Mutations in a nanobody against DnaK

The target was the molecular chaperone DnaK, or a portion of it.

Target sequence: MAAIIGIDLGTTRSAVAHIKDGEPEIIENSEGERVTPSIVAFDDGERLVGKPAKNQMVTNEENTVKSIKRHMGEDYTVTLEGEEYTPQEISSMILQKLKQDAEDKIGEEVTKAVITVPAHFDDTQRQATKDAGEIAGLEVERILNEPTAASFFSIRIR

Starting nanobody, numbered sequentially along the chain: EVQLVESGGGLVEAGGSLRLSCVASGLTFDRWAMAWFRQVPGQEREFVSHISRKGDKTYYADSVKGRFTISRDNAKNAMYLQMNELKPDDTAVYYCAADLGGYYGADNTRYYNFWGQGTQVTVSS

Structure prediction before any mutation:
């Protein structure tokens, strides 16, 4: 049975929950934390996401990306070790880590997700978010508005 | 929908050659680094080779270096593996895989978002 996850893809921090029997359960990441920094870095070809990326960003600023959500939907690229990446591509690396951390905790393959976005995101920004999910190997079931959820996970079920 | 389809596998005698192909659809091919992995039943997938988006950087497992050559043709949405001087130990199912990452993370299967179904290579002595 394929599991469904809910993702809060934030500007500075992201989180993931398992949706089981209509109930969200927050999933701790591989570092044992409930939130994952929305940071991506490359270090000698190694891709770092989350806390590992944050831990080395002061000494590797030119190959570290933070706050990519501010550029979602824009004609914008960042360069990491000589290669250009779009906002949805960088976001997909964060989503891939969240998916993998969820799979590790659940013990099942994860193929479906719901992802939250700010209510003010336009259609282009929403499509870029959906594209990021698809690049990460997720079927994005729904895009949900953050302000319509007092709790991210409570709204998507009800 | 993303699909990666391998072809070119088969039975070959030791010392022979085969050329594997992987054709991709449903993705913008030149945005993806590509790799070959192989698997013997009962074992984990073993990294074989990796090629960057533009094809200008390649990486090989020590066991195949000098005998195998990875290449890509972005106009055809295809990646290839030329396998020369084949040995019985090369017998495996060969998979192509797609990744957005750098080449040093290439041997970690967790970086690869999409995988093909595999093609069997059998090398007889």
């Amino acid at each position: 049975m394929a599991a469904i996850i809910g993702i809060d893809l934030g500007t500075t921090r992201s989180a993931v929950a398992h949706i089981k029997d209509g109930e969200p359960e927050i999933i701790e990441n591989s570092e044992g934390e409930r939130v994952t920094p929305s940071i991506v870095a490359f270090d000698d070809g190694e891709r770092l996401v989350g806390k590992p990326a944050k831990n080395q960003m002061v000494t590797n600023e030119e190959n570290t990306v933070k706050s990519i959500k501010r550029h979602m939907g824009e004609d914008y690229t960042v360069t990491l070790e000589g290669e250009e990446y779009t906002p949805q591509e960088i976001s997909s690396m964060i989503l891939q880590k969240l998916k993998q951390d969820a799979e590790d905790k659940i013990g099942e393959e994860v193929t479906k997700a719901v992802i939250t976005v700010p209510a003010h995101f336009d259609d282009t920004q929403r499509q870029a978010t959906k594209d990021a999910g698809e690049i990460a190997g997720l079927e994005v079931e729904r895009i949900l508005n953050e302000p319509t959820a007092a709790s991210f996970f409570s709204i998507r079920i009800r | 929908e993303v699909q990666l389809v391998e072809s070119g596998g088969g039975l070959v005698e030791a010392g022979g050659s085969l050329r594997l192909s992987c054709v991709a659809s449903g993705l913008t091919f030149d945005r993806w680094a590509m790799a070959w992995f192989r698997q013997v039943p009962g074992q984990e997938r073993e990294f074989v080779s990796h090629i960057s988006r533009k094809g200008d950087k390649t990486y090989y497992a020590d066991s195949v270096k000098g005998r195998f050559t990875i290449s890509r043709d972005n106009a055809k949405n295809a990646m290839y593996l030329q396998m020369n001087e084949l040995k019985p130990d090369d017998t495996a199912v060969y998979y192509c895989a797609a990744d957005l990452g750098g080449y040093y993370g290439a041997d970690n299967t967790r970086y690869y978002n999409f995988w093909g179904q595999g093609t069997q290579v059998t090398v007889s002595s």

All structures and outcomes below come from computation, and no affinity was measured.

Round 1. The starting design, as the initial running best, received Arg31→Asn in CDR1. The arginine had formed a salt bridge with target Glu89 and a hydrogen bond to the backbone of target Glu84. The variant was predicted to bind far more weakly and was set aside. No reliable bound structure emerged, probably because a short, neutral amide could replace neither the reach nor the charge of arginine.

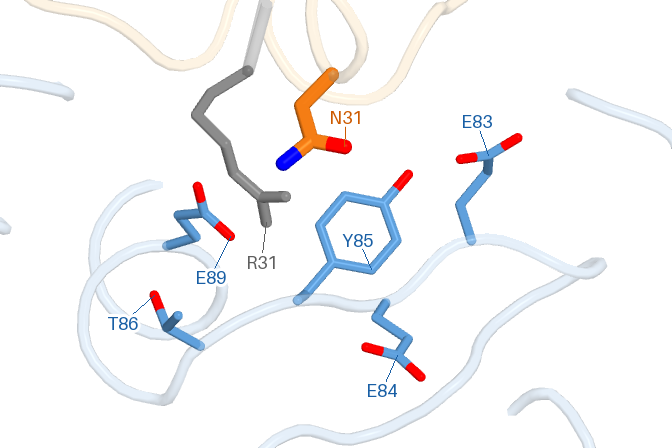
Arg31→Asn near target Glu84 and Glu89, with the old side chain in gray, the new one in orange and target residues in blue. Throughout, dashed lines are the polar contacts of just the one model drawn; the text goes by what most predictions agree on, which may be fewer bonds.

Round 2. Gly105→Ser added a small side chain in CDR3, where the glycine had made a main-chain hydrogen bond with target Gly45. Predicted binding was essentially unchanged, and glycine was retained. Serine only grazed Gly45, and the nanobody's Leu100 lost its backbone bond to target Tyr85. New packing, of Leu100 on target Met93 and of nanobody Tyr103 on Gly45, may have offset the losses.

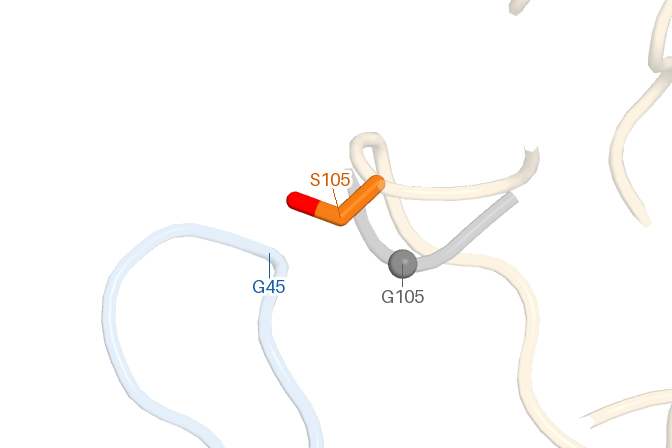
Gly105→Ser beside target Gly45.

Round 3. Tyr111→Asp replaced a CDR3 residue that lay against target Arg47, bonded to its backbone, and used its own backbone to bond with Arg47 and target Gln96. The mutation was computed to be unfavorable and was dropped. Although opposite in charge to Arg47, aspartate hardly reached it or Gln96, and nanobody residues 100, 104 and 105 also lost contacts. A short carboxylate was probably a poor match for a target face that is largely acidic.

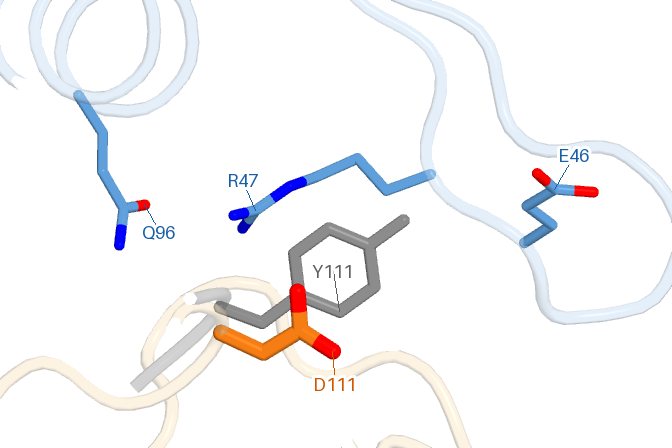
Tyr111→Asp with target Glu46, Arg47 and Gln96.

Round 4. In CDR3, Tyr104→Asp removed a ring that had rested on target Asp44 and Gly45. This design was predicted to bind much worse and was discarded. The aspartate kept only a marginal contact with Gly45, and the backbone bonds of nanobody Leu100 and Gly105 disappeared. Repulsion from target Asp44 and Glu46 was the likely cause, compounded by the loss of packing.

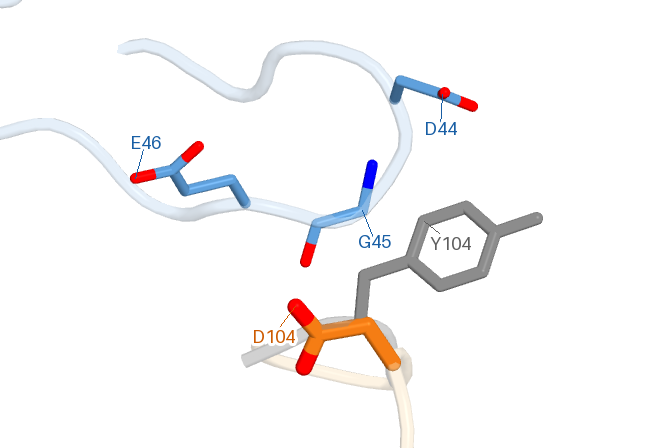
Tyr104→Asp next to target Asp44, Gly45 and Glu46.

Round 5. Arg53→Asn altered CDR2, whose arginine had paired with target Glu83, hydrogen-bonded to the Glu84 backbone and packed against Tyr85. Predicted binding was far weaker, so the running best stood. The complex could not be modelled with confidence. Asparagine can donate hydrogen bonds, but it was presumably too short, and lacked the charge, to engage this acidic strand.

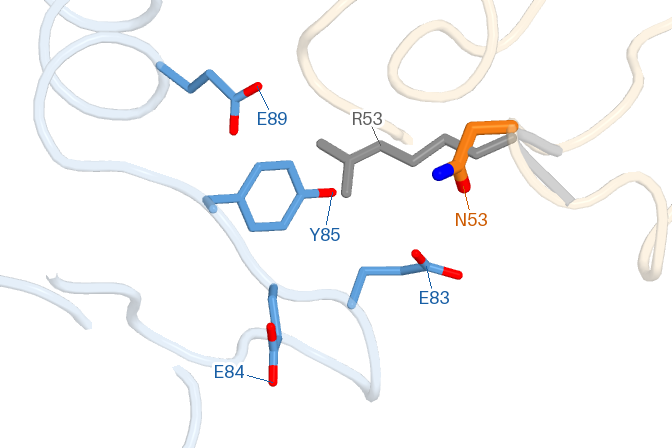
Arg53→Asn, laid onto the earlier design's pose, with target Glu83, Glu84 and Tyr85.

Round 6. Arg53→Met put a long, nonpolar side chain in place of the same arginine, the partner of target Glu83, Glu84 and Tyr85. The mutation was computed to be strongly unfavorable and was not kept. Again the models gave no dependable binding arrangement. Methionine resembles the hydrocarbon stem of arginine, so the result suggested that length and packing were insufficient without the charged, hydrogen-bonding tip.

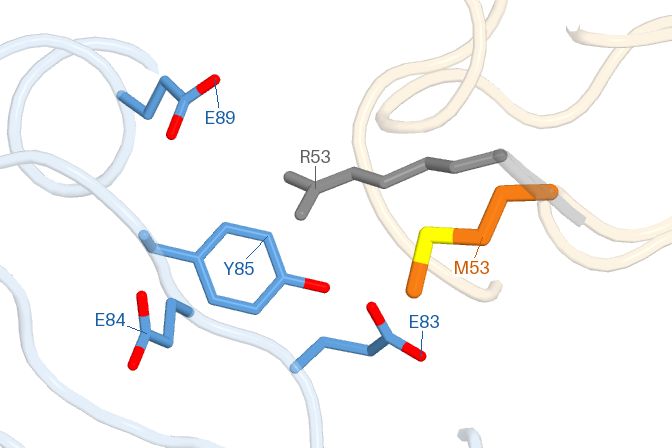
Arg53→Met facing target Glu83, Glu84 and Tyr85.

Round 7. Arg31→Lys conserved the positive charge at the CDR1 position that had linked target Glu89 and the Glu84 backbone. The variant was predicted to bind much more weakly, and arginine stayed. Lysine packed against Glu89 and kept the salt bridge, but not the bond to Glu84. The nanobody's Arg53 also gave up its original contacts, forming a hydrogen bond to target Tyr85 instead. The broad guanidinium group at position 31, able to donate in several directions, seemed to hold both arginines in register.

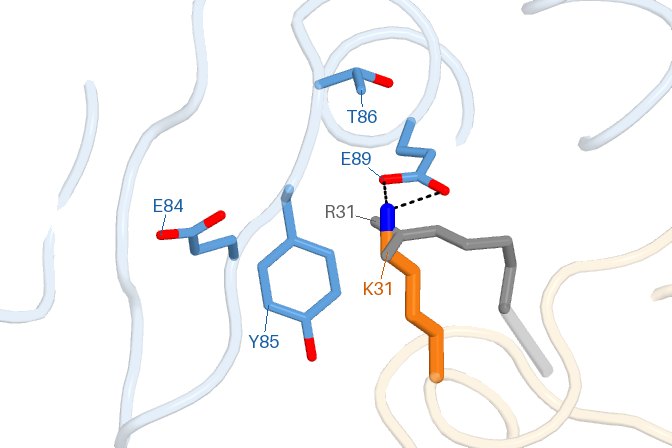
Arg31→Lys with target Glu84, Tyr85 and Glu89.

Round 8. Arg53→Lys made the same exchange in CDR2, opposite the target's Glu83, Glu84 and Tyr85. Predicted binding was weaker, and the mutation was left out. The salt bridge to Glu83 survived, while the bond to Glu84 and the packing on Tyr85 did not. Since the penalty was smaller than with asparagine or methionine, charge appeared to supply part of this position's value and the shape of arginine the rest.

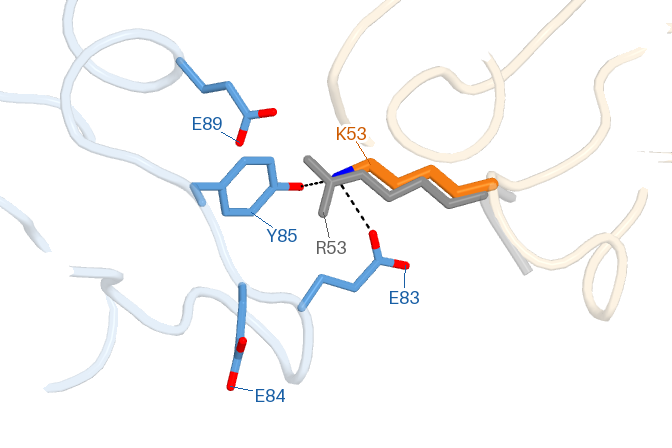
Arg53→Lys alongside target Glu83, Glu84 and Tyr85.

Round 9. Arg31→Ala cut the side chain that had reached target Glu84 and Glu89 back to a methyl group. This variant was predicted to bind far worse and was rejected. It had no trustworthy docked structure. Together with the asparagine and lysine results, this pointed to a need for both the charge and the hydrogen-bonding geometry of arginine.

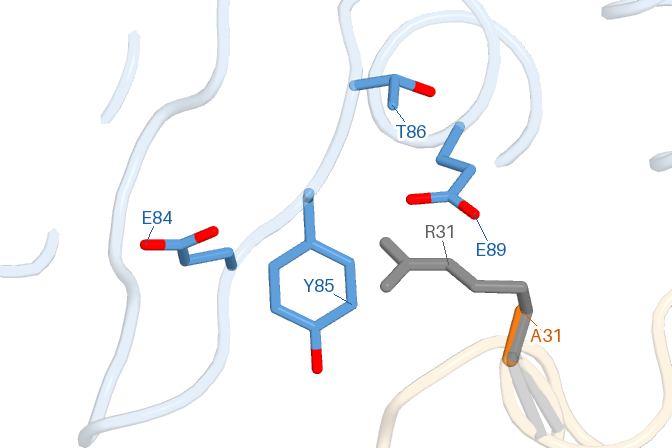
Arg31→Ala, superposed on the earlier design's pose, near target Glu84 and Glu89.

Round 10. Tyr104→Lys replaced the CDR3 ring lying on target Asp44 and Gly45 with a flexible cation. The design was predicted to bind more tightly and became the running best. Lysine formed a salt bridge with Asp44, packed along Gly45 and Glu46, and made a main-chain hydrogen bond with Gly45. Nanobody Tyr103 now bonded to Gly45 as well, while Gly105 no longer did. The contrast with aspartate suggested that charge complementarity mattered at this acidic turn.

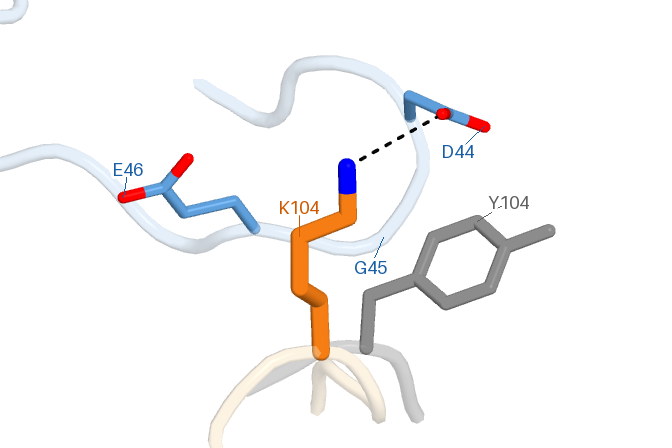
Tyr104→Lys at target Asp44, Gly45 and Glu46.

Round 11. With Lys104 in place, Gly102→Pro changed a CDR3 residue that had only brushed target Phe42 and Gly45. The mutation was computed to be favorable and was carried forward. The proline ring settled against target Phe42, Gly45, Glu46 and Arg47. Nanobody Gly101 gained a backbone bond to Arg47 and Leu100 regained its bond to target Tyr85, although the salt bridge from nanobody Asp99 to Arg47 was among the contacts lost. Proline probably filled unused space and may also have stiffened the loop in a suitable shape.

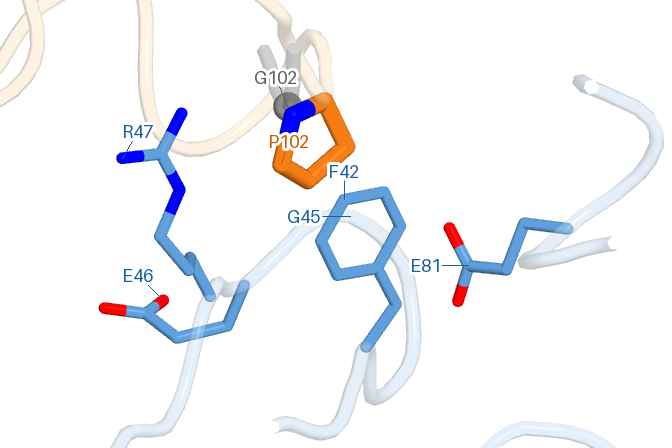
Gly102→Pro with target Phe42, Gly45, Glu46 and Arg47.

Round 12. Thr109→Pro was made at a CDR3 position that had no persistent contact with the target. Predicted binding stayed about level, and the running best kept its threonine. Proline made no lasting contact either. Restricting the backbone apparently offered little where the ring had nothing to pack against.

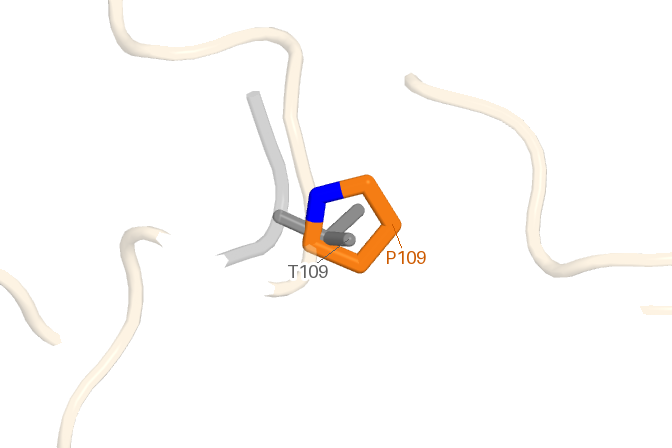
Thr109→Pro, with no target residue near enough to be drawn.

Round 13. Lys104→Asn substituted a neutral amide for the lysine that paired with target Asp44 and both bonded to and packed on Gly45. The variant was predicted to bind worse, so lysine remained. Asparagine hydrogen-bonded to the Asp44 backbone and still touched Gly45, but the salt bridge was gone, and nanobody Pro102 lost its packing on target Glu46 and Arg47. A polar group alone seemed unable to stand in for the positive charge.

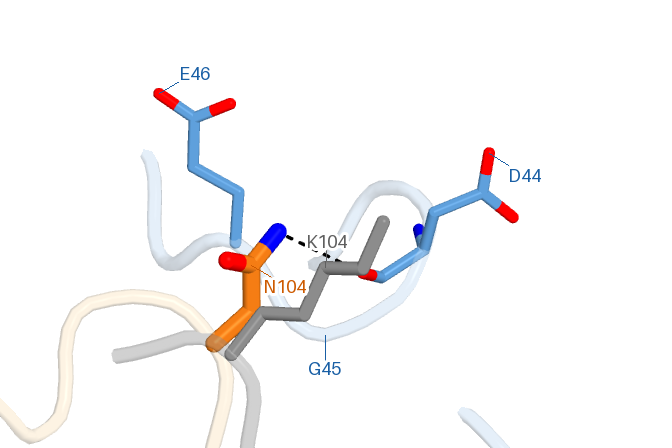
Lys104→Asn beside target Asp44, Gly45 and Glu46.

Round 14. Tyr111→Lys removed the ring that packed on target Arg47 and bonded to its backbone, at a residue whose own backbone bonded to target Gln96. Predicted binding was stronger, and this design took over as the running best. Lysine kept the Gln96 bond but lay close to the like-charged Arg47, so its own contacts did not explain the gain. Elsewhere, nanobody Tyr103 packed on target Gly45 and Lys104 bonded to the Asp44 backbone, while Asn113 lost its bond to Gln96. Attraction to the acidic surface as a whole may have helped, which would also fit the earlier aspartate result.

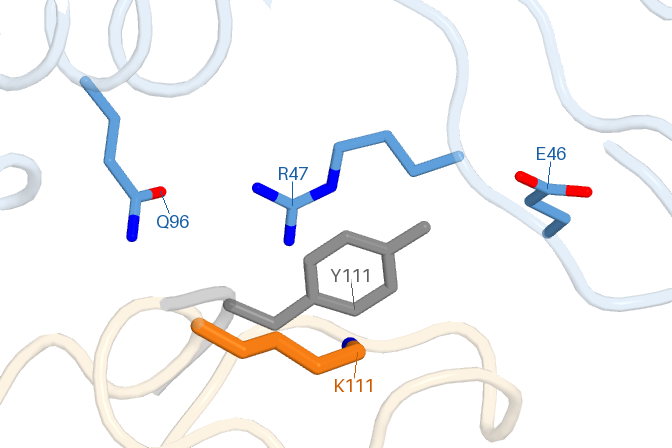
Tyr111→Lys near target Glu46, Arg47 and Gln96.

Round 15. Gly101→Ile introduced a branched hydrophobic side chain where the CDR3 backbone had hydrogen-bonded to target Arg47. The design was predicted to bind far more weakly and was not pursued. Isoleucine packed against target Phe42, Arg47 and Met93, but the backbone bond vanished, as did that from nanobody Leu100 to target Tyr85. The added bulk probably displaced the main chain, costing more than the packing returned.

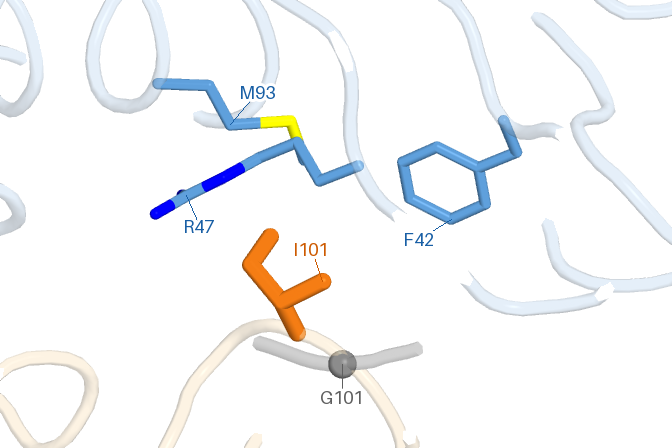
Gly101→Ile among target Phe42, Arg47 and Met93.

Round 16. Gly101→Glu placed a carboxylate on the same residue, whose backbone had bonded to target Arg47. This mutation was computed to be highly unfavorable, and glycine was preserved. Glutamate packed on Arg47 and formed a salt bridge with it, yet the backbone bond was lost, and nanobody Pro102 and Tyr103 shed packing contacts. With two such different side chains faring alike, the position appeared to need the small size or conformational freedom of glycine.

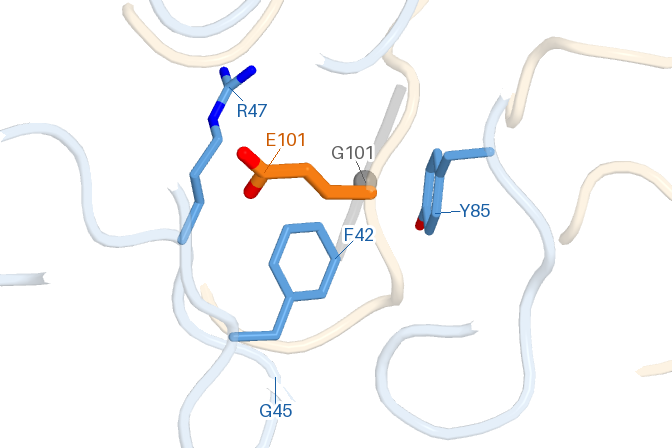
Gly101→Glu with target Phe42, Gly45, Arg47 and Tyr85.

Round 17. Tyr112→Asp changed a CDR3 residue that made only glancing contact with target Gln96. Predicted binding was much weaker, and the running best was unchanged. Aspartate was equally peripheral, so direct contacts did not account for the drop. Farther away, nanobody Lys104 lost its hydrogen bonds to the backbone of target Asp44 and Gly45, and Tyr103 lost its packing on Gly45. The tyrosine may have supported the fold of CDR3, or the added negative charge may have been repelled by the target.

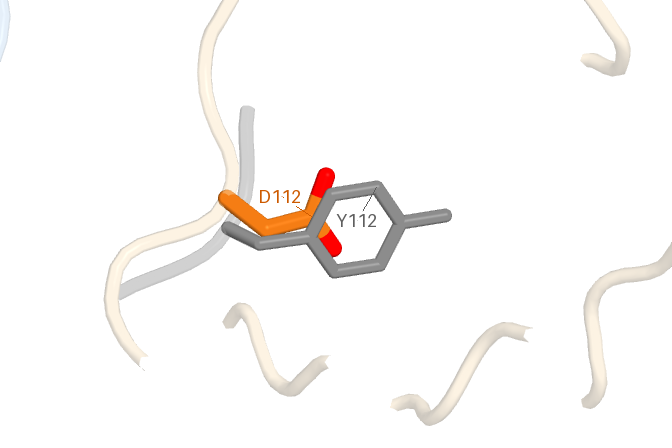
Tyr112→Asp, with no target residue within drawing range.

The best design overall was that of round 14, carrying Gly102→Pro/Tyr104→Lys/Tyr111→Lys. It was predicted to bind far more tightly than the starting nanobody, and its interface was modelled with confidence.

Final nanobody: EVQLVESGGGLVEAGGSLRLSCVASGLTFDRWAMAWFRQVPGQEREFVSHISRKGDKTYYADSVKGRFTISRDNAKNAMYLQMNELKPDDTAVYYCAADLGPYKGADNTRKYNFWGQGTQVTVSS

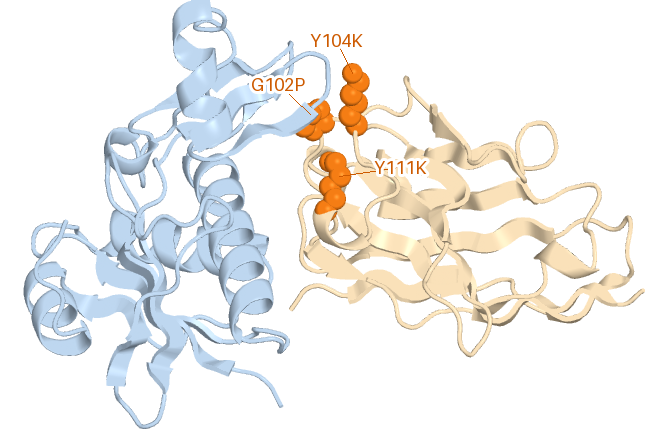
The whole final complex, with the target in pale blue, the nanobody in pale orange and the side chains at positions 102, 104 and 111 as orange spheres.

Against this target, the predictions favored positive side chains aimed at acidic patches. Nanobody positions 31 and 53 needed arginine to engage target Glu89, Glu83 and the Glu84 backbone, and even lysine fell short. Position 104 did best with lysine, opposite target Asp44. Lysine was also preferred at 111, for less certain reasons. In CDR3, the models favored glycine at 101, whose backbone bonded to target Arg47, followed by proline at 102 to pack against target Phe42 and its neighbors.

Other nanobody residues contributed to the modelled interface but were never varied. Arg110 paired with target Glu103 and Asp104, Leu100 packed on Glu89 and Met93, and Trp32 and Phe114 covered Ile135. Serine at 105 and proline at 109 made little difference. The predictions argued against aspartate at 104, 111 or 112, against replacing either Arg31 or Arg53, and against a large side chain at 101, even one that gained packing or a salt bridge of its own.